Student: The target is Vacuolar protein-sorting-associated protein 25 from Schizosaccharomyces: MRVPSIYNFPPFFTRQLNDNTWHSQKAAWQMWILLWCRENRQTSITINPELLESSLLHNSTIHRTLPLSVFREIVEDMVKQNLAEWTEKRNPKDVFWVYWRSISEWGNMILKWLSDMGREGSICTFYELQEQYKEVDCLDEVLLHKVLELLMKKGNIELMKGSSGKYSGFKVLKA

The starting design is a minibinder of 78 residues: MSAFERFFERLEEELEELLKTNPSGEEFLAKAEEIYKRLKAEYGDQLTESEKEALEVLVKFKIEVYKEQAEAAAAAAQ

Predicted complex (target, then binder):
């Protein structure tokens, strides 16, 4: 079963007042958030009222919903732990990446695929990568760029600008 | 049922039985930790490292909530 038993435990949805209980509640929620995002192949979340209707925050079996204010407290703690990252630098911050797979892990997967497909020395577009390697098609453009920048920094690829002047592909140097 | 799900079922059963003995909060916590250690040893070879990490987090939250219930029951009995 993909839903852990804690998700049906009603106190999970009520912000606990005792500090020790609250710290453990946050940890449990962070694990649920990572699991939920992984199972849905979702690398970002937008905090908005529609989220309250999602299976992330709303348990229809026990009729409980986590308030958005409490969710924000949990997310801020995830960001401090590098389990998540805000996409915006300035307030309001409403969209964040969820690192159920780290940037480094995504990079390693791409390198292995490039090696397996014999792409050393070739040019690959971002579009082509995500069309041919569906495991990474859940990465949005900005997050994909961050992953590829790590590979460029490591010397594995060279990012390339298309005719528009925006980065849209890369040359494989060493996979 | 997976070993992970069986672990949780057994833990919940034993924690509920412990609450029926009307323990203090400190007594509940100490005995709950012993229950957790025993079950972890019993199921350890059947669990992945990922499952072990999840157990640590989920068990801690449940134990803390039940400890508060024990404390509330003790206070009400005064």
């Amino acid at each position: 079963m993909r839903v852990p038993s804690i998700y049906n435990f009603p106190p999970f949805f009520t912000r606990q007042l005792n500090d020790n209980t609250w710290h453990s509640q946050k940890a449990a929620w962070q694990m649920w958030i990572l699991l939920w995002c992984r199972e849905n192949r979702q690398t970002s979340i937008t905090i908005n009222p529609e989220l309250l209707e999602s299976s992330l925050l709303h348990n229809s079996t026990i009729h409980r919903t986590l308030p958005l204010s409490v969710f924000r407290e949990i997310v801020e703690d995830m960001v401090k732990q590098n389990l998540a990252e805000w996409t915006e630098k300035r307030n309001p911050k409403d969209v964040f990446w969820v690192y159920w797979r780290s940037i480094s892990e995504w990079g390693n997967m791409i390198l292995k695929w490039l090696s397996d497909m014999g792409r050393e020395g070739s040019i690959c577009t971002f579009y082509e990568l995500q069309e041919q390697y569906k495991e990474v098609d859940c990465l949005d453009e900005v997050l994909l760029h961050k992953v590829l920048e790590l590979l460029m920094k490591k010397g594995n690829i060279e990012l390339m600008k298309g005719s528009s002047g925006k980065y849209s592909g890369f040359k494989v140097l060493k996979a | 049922m997976s070993a992970f799900e069986r672990f949780f079922e057994r833990l919940e059963e034993e924690l509920e039985e412990l609450l029926k003995t009307n323990p203090s909060g400190e007594e509940f916590l100490a005995k709950a930790e012993e229950i957790y250690k025993r079950l972890k040893a019993e199921y350890g070879d059947q669990l992945t490292e990922s499952e072990k990490e999840a157990l640590e987090v989920l068990v801690k939250f449940k134990i803390e909530v039940y400890k508060e219930q024990a404390e509330a029951a003790a206070a009400a009995a005064q």

Where do they meet?

Tutor: Along the binder's third helix. Its F61 sits among target residues I6, F9, P11, F12, Q16, T21, S24 and Q25. On one side, binder A54, V57 and L58 gather around target M31. On the other, binder K62, V65 and Y66 lie against target F9, and binder E64 and E68 reach target T21. Every structure and effect on binding here comes from computational prediction, not measurement.

Student: Each step modifies the best design so far, the incumbent. What happens with K62L and E68P?

Tutor: Predicted affinity is much lower. In the starting design, K62 rests against target I6 and F9, while E68 touches target N18 and hydrogen-bonds to T21. The variant cannot be placed reliably. Proline cannot make that side-chain bond and tends to disrupt helices, so it is a plausible culprit, but the two substitutions are not separated.

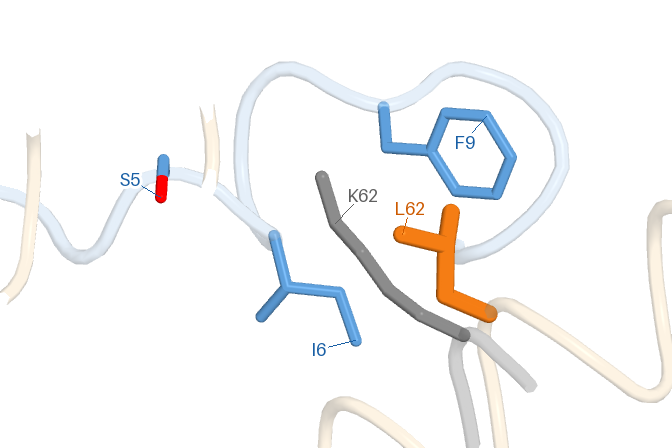
K62L beside target S5, I6 and F9, with the old side chain gray, the new one orange and target residues blue. Each close-up shows one of several predicted models, with close polar atoms joined by dashes; a bond that most other predictions lack is treated as absent in the text.

Student: What about E64A?

Tutor: The modelled interface improves, and this becomes the incumbent. Alanine lies against target T21 just as glutamate does, so the contacts alone do not explain the gain. Perhaps a small, helix-friendly residue supplies that packing without the cost of partly burying a charge.

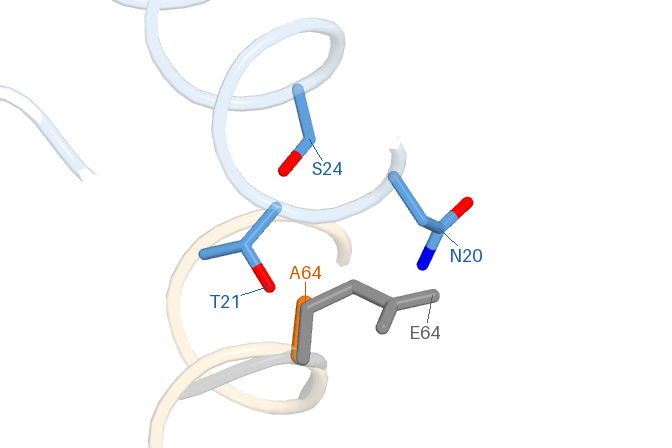
E64A with target N20, T21 and S24.

Student: And F4Y together with Y66P?

Tutor: The calculation disfavors the pair. In helix 1, F4 has no consistent partner, whereas Y4 grazes target N18. In helix 3, the light contact between Y66 and target F9 disappears with proline, and the binder sits differently overall. Proline may distort that helix, though either substitution could contribute.

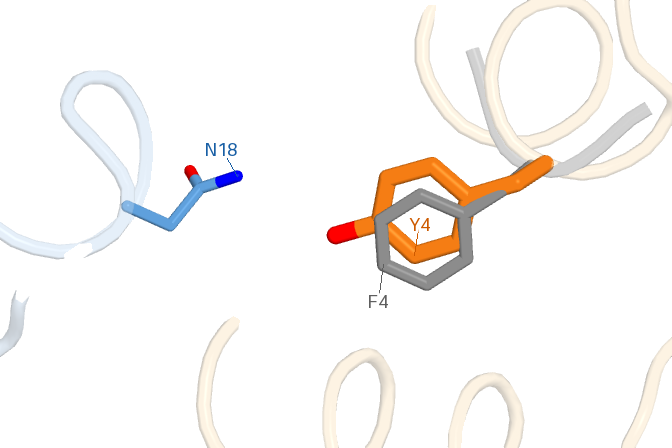
F4Y near target N18, with the old binder superimposed on the new pose.

Student: What does F61A do?

Tutor: It is predicted to diminish binding greatly. The phenylalanine ring fills a pocket lined partly by target I6, F9, P11 and F12. With alanine, the binder adopts another pose, where residue 61 merely brushes target L34, L83 and Y99. A methyl group probably leaves too much of the pocket empty to anchor the helix.

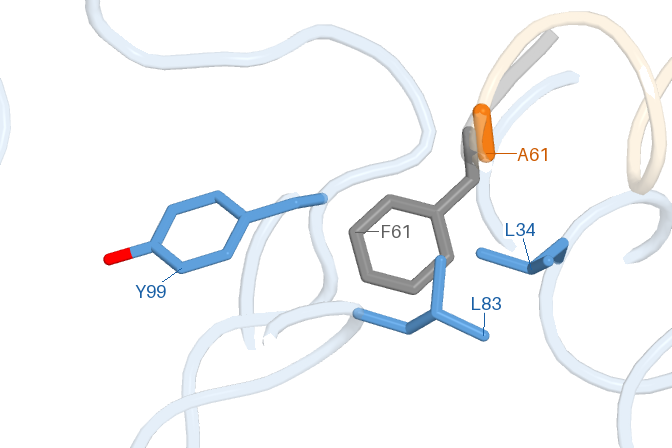
F61A with target L34, L83 and Y99, the old binder overlaid on the new pose.

Student: How does F61L compare with the incumbent?

Tutor: Predicted affinity is far lower. The ring's extensive packing gives way to a complex with no dependable arrangement. Leucine is hydrophobic but smaller and branched, which suggests that the pocket needs the size and flat shape of phenylalanine as well as its nonpolar character.

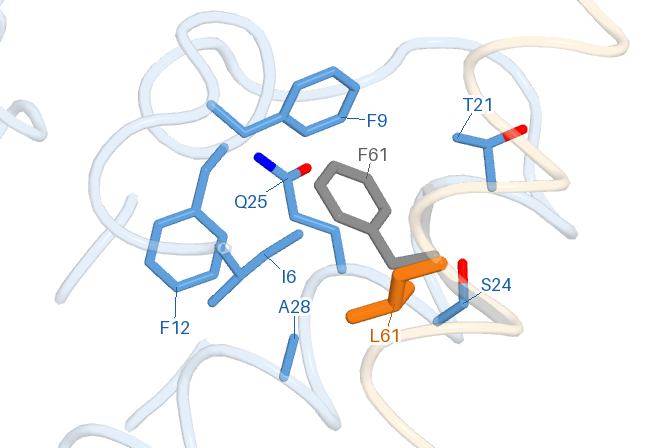
F61L overlaid on the earlier pose, among target residues including I6, F9, F12 and Q25.

Student: What comes of E5D with G44A?

Tutor: This step is favored by the calculation, so both join E64A in the incumbent. In helix 1, E5 only skims target R2, whereas D5 forms a salt bridge with it, perhaps because the shorter side chain positions its charge better. Residue 44, in helix 2, has no persistent target contact either way, although alanine generally stabilizes a helix relative to glycine. Neither can take sole credit.

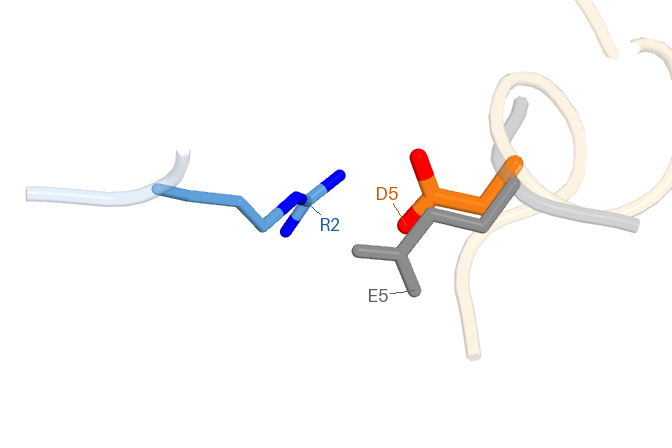
E5D and target R2.

Student: And F61Q?

Tutor: The modelled interface deteriorates sharply. With glutamine replacing the ring in the pocket, no trustworthy pose emerges. A polar amide is costly to bury without hydrogen-bond partners, and like alanine and leucine, it lacks the broad aromatic face that this site seems to prefer.

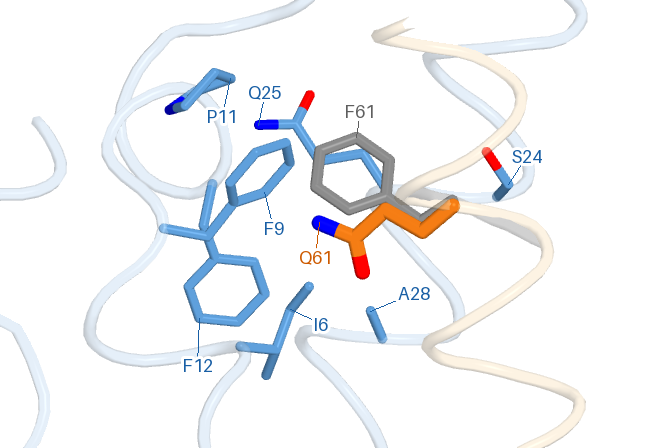
F61Q superimposed on the earlier pose, with target residues including F9, P11, F12 and Q25.

Student: What is the effect of E53H?

Tutor: Predicted affinity is essentially unchanged, and the incumbent stays. Although position 53 belongs to helix 3, neither glutamate nor histidine keeps a contact with the target, which probably explains the indifference.

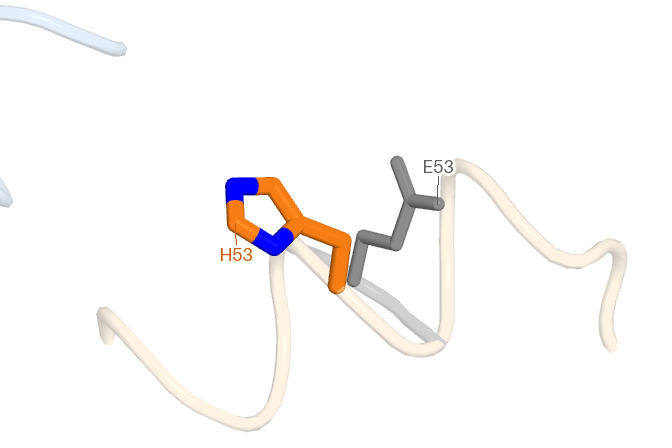
E53H, with no target residue near enough to be drawn.

Student: K62E reverses a charge. How does it fare?

Tutor: The calculation has no clear preference, so K62 is retained. Both side chains lie against target I6 and F9. These nonpolar partners presumably meet the hydrocarbon portion that lysine and glutamate share, leaving the charge at the tip unimportant.

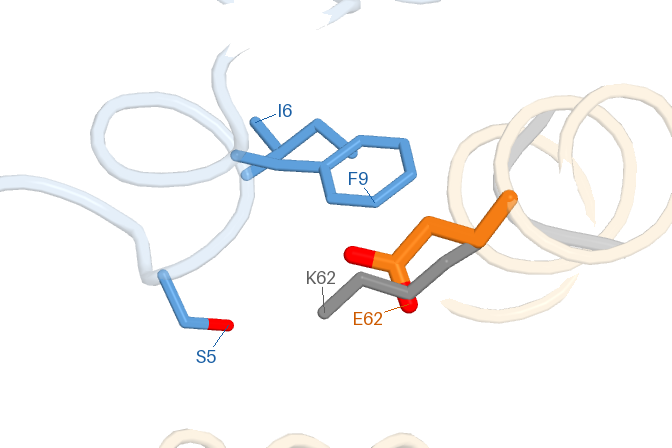
K62E alongside target S5, I6 and F9.

Student: What about L58G combined with F61Y?

Tutor: Together they are predicted to diminish binding severely. In the incumbent, L58 covers target I6, A28 and M31, next to the pocket holding binder F61. The variant has no reliable placement. Glycine removes a hydrophobic side chain and loosens the helix, while tyrosine adds a hydroxyl that the pocket may not accommodate. We cannot tell how tyrosine would fare alone.

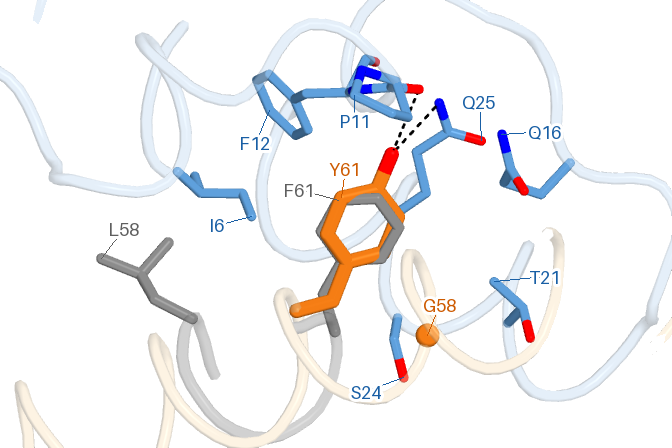
F61Y and L58G with target residues including I6, P11, F12 and Q25.

Student: And K60R with V65L?

Tutor: That pair is strongly disfavored by the calculation. K60 rests on target S24, which arginine hardly touches. L65 keeps valine's contacts with target F9 and P11 and adds Q16 and T21, but binder F61 loses its own contacts with F9 and P11. Leucine may be nudging the ring out of place, though arginine could also be responsible. Extra contacts at one position need not help the whole interface.

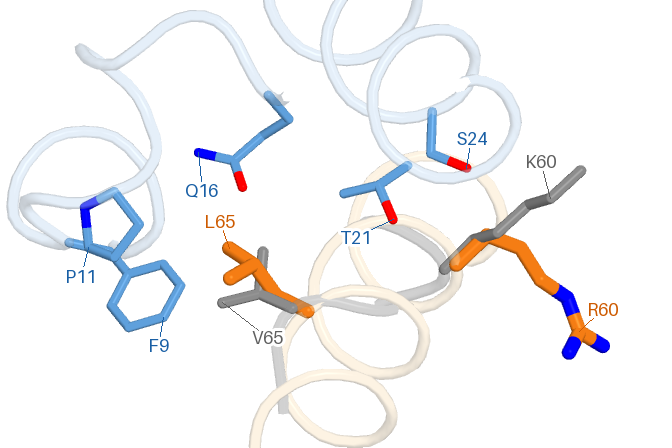
V65L and K60R with target F9, P11, Q16, T21 and S24.

Student: How do E53M and V57Q turn out?

Tutor: Predicted affinity is lower. M53 picks up a glancing contact with target M31, while Q57 keeps valine's contacts with target A27 and M31 but loses A28. Elsewhere, binder L58 gains target Y7, but binder F8, K60 and F61 lose target S5, S24 and I6, respectively. A longer, polar residue at 57 may suit this nonpolar patch poorly, but its effect is not isolated.

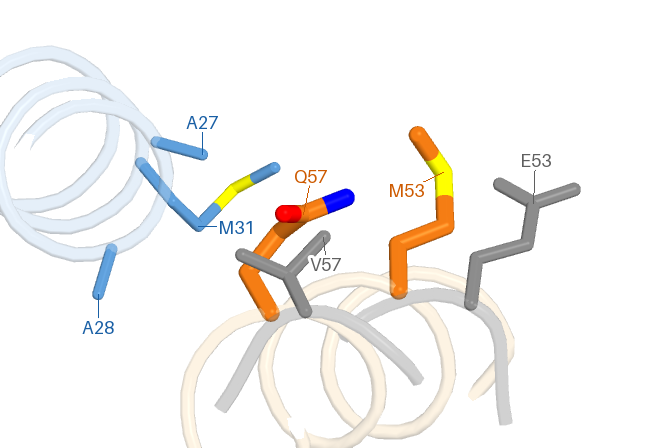
V57Q and E53M near target A27, A28 and M31.

Student: What happens with E68D?

Tutor: It is predicted to boost binding and is carried forward. Toward the end of helix 3, aspartate preserves glutamate's packing against target N18 and its hydrogen bond to T21, and adds a hydrogen bond to N18. The shorter side chain seems to place its carboxylate better between these polar partners. The gain comes even though binder F61 loses contact with target P11.

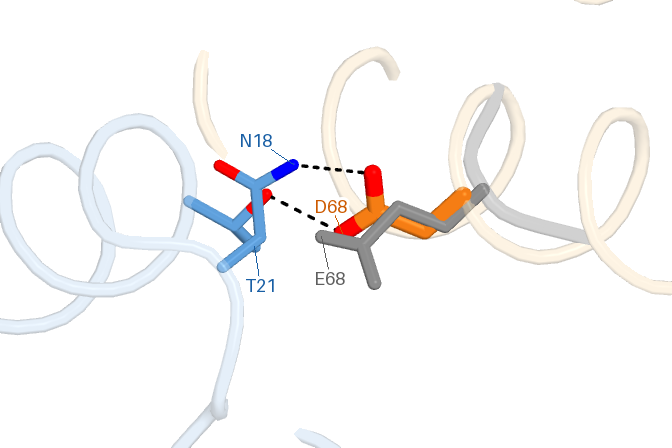
E68D with target N18 and T21.

Student: What about K62E paired with V65I?

Tutor: The modelled interface is about as good as before, so neither is adopted. Residue 62 still meets target I6 and F9. Isoleucine retains valine's contacts with target F9 and P11 and also reaches Q16 and T21. Leucine reaches those too, but here binder F61 loses nothing. Since K62E alone is neutral, isoleucine appears tolerated, perhaps because it branches near the backbone as valine does.

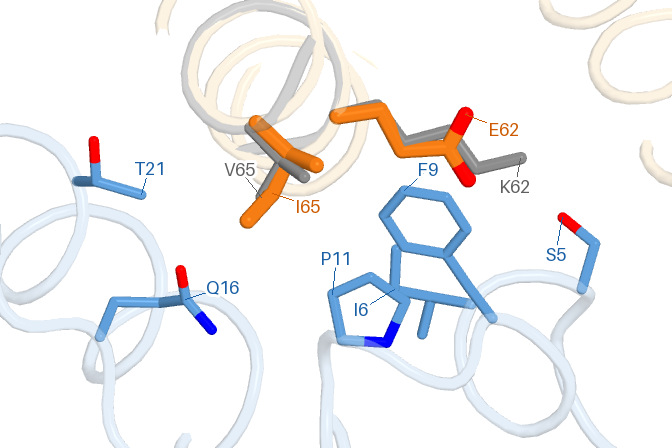
V65I and K62E with target S5, I6, F9, P11, Q16 and T21.

Student: And E12Q with K62M?

Tutor: Predicted affinity is higher, and both enter the incumbent. In helix 1, E12 has no stable target contact, while Q12 lightly touches target F9. M62 keeps lysine's contact with F9 but gives up target I6, which binder F8 now meets. Uncharged side chains, especially a flexible, hydrophobic methionine, may suit the surroundings of F9 better, though their separate contributions are unknown.

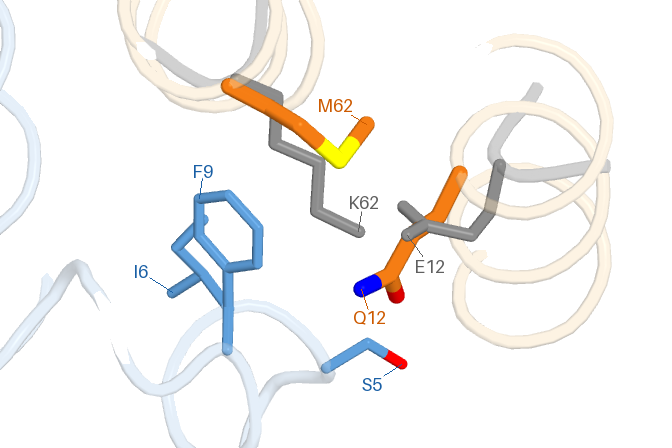
K62M and E12Q beside target S5, I6 and F9.

Student: Which design comes out best overall?

Tutor: The one carrying E5D, E12Q, G44A, K62M, E64A and E68D. Its predicted affinity is far higher than the starting design's, and its interface is modelled with confidence. Its sequence is: MSAFDRFFERLQEELEELLKTNPSGEEFLAKAEEIYKRLKAEYADQLTESEKEALEVLVKFMIAVYKDQAEAAAAAAQ

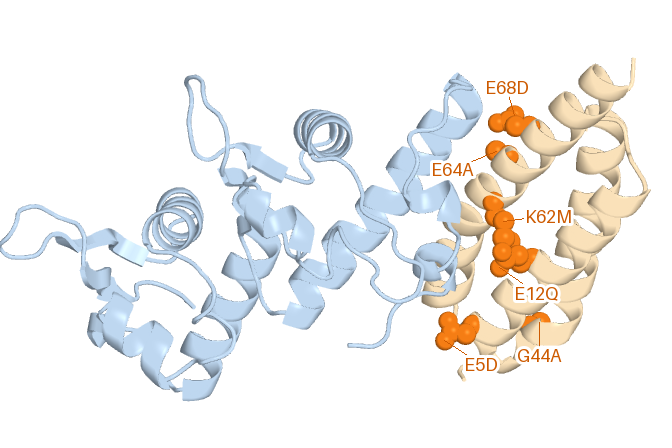
The whole final complex, with the target pale blue, the binder pale orange and side chains that differ from the start shown as orange spheres.

Student: So what does this target want from a binder?

Tutor: The predictions favor a helix that sets phenylalanine at 61 into the pocket around target I6, F9, P11 and F12. Nonpolar side chains flank it: V57 and L58 toward target M31, and valine or isoleucine at 65 toward target F9 and P11. Y66 and the more permissive position 62, methionine in the best design, also cover target F9. Alanine is preferred to glutamate at 64, and K60 rests on target S24.

At the edges, the favored design uses short acidic residues, with D68 hydrogen-bonding to target N18 and T21, and D5 pairing with target R2 and hydrogen-bonding to S5. Binder F8 adds packing on target S5 and I6.

The predictions argue most directly against smaller or nonaromatic residues at 61. With less certainty, because they come in pairs, the substitutions to avoid also include proline in helix 3, glycine at 58, tyrosine at 61, glutamine at 57, arginine at 60 and leucine at 65.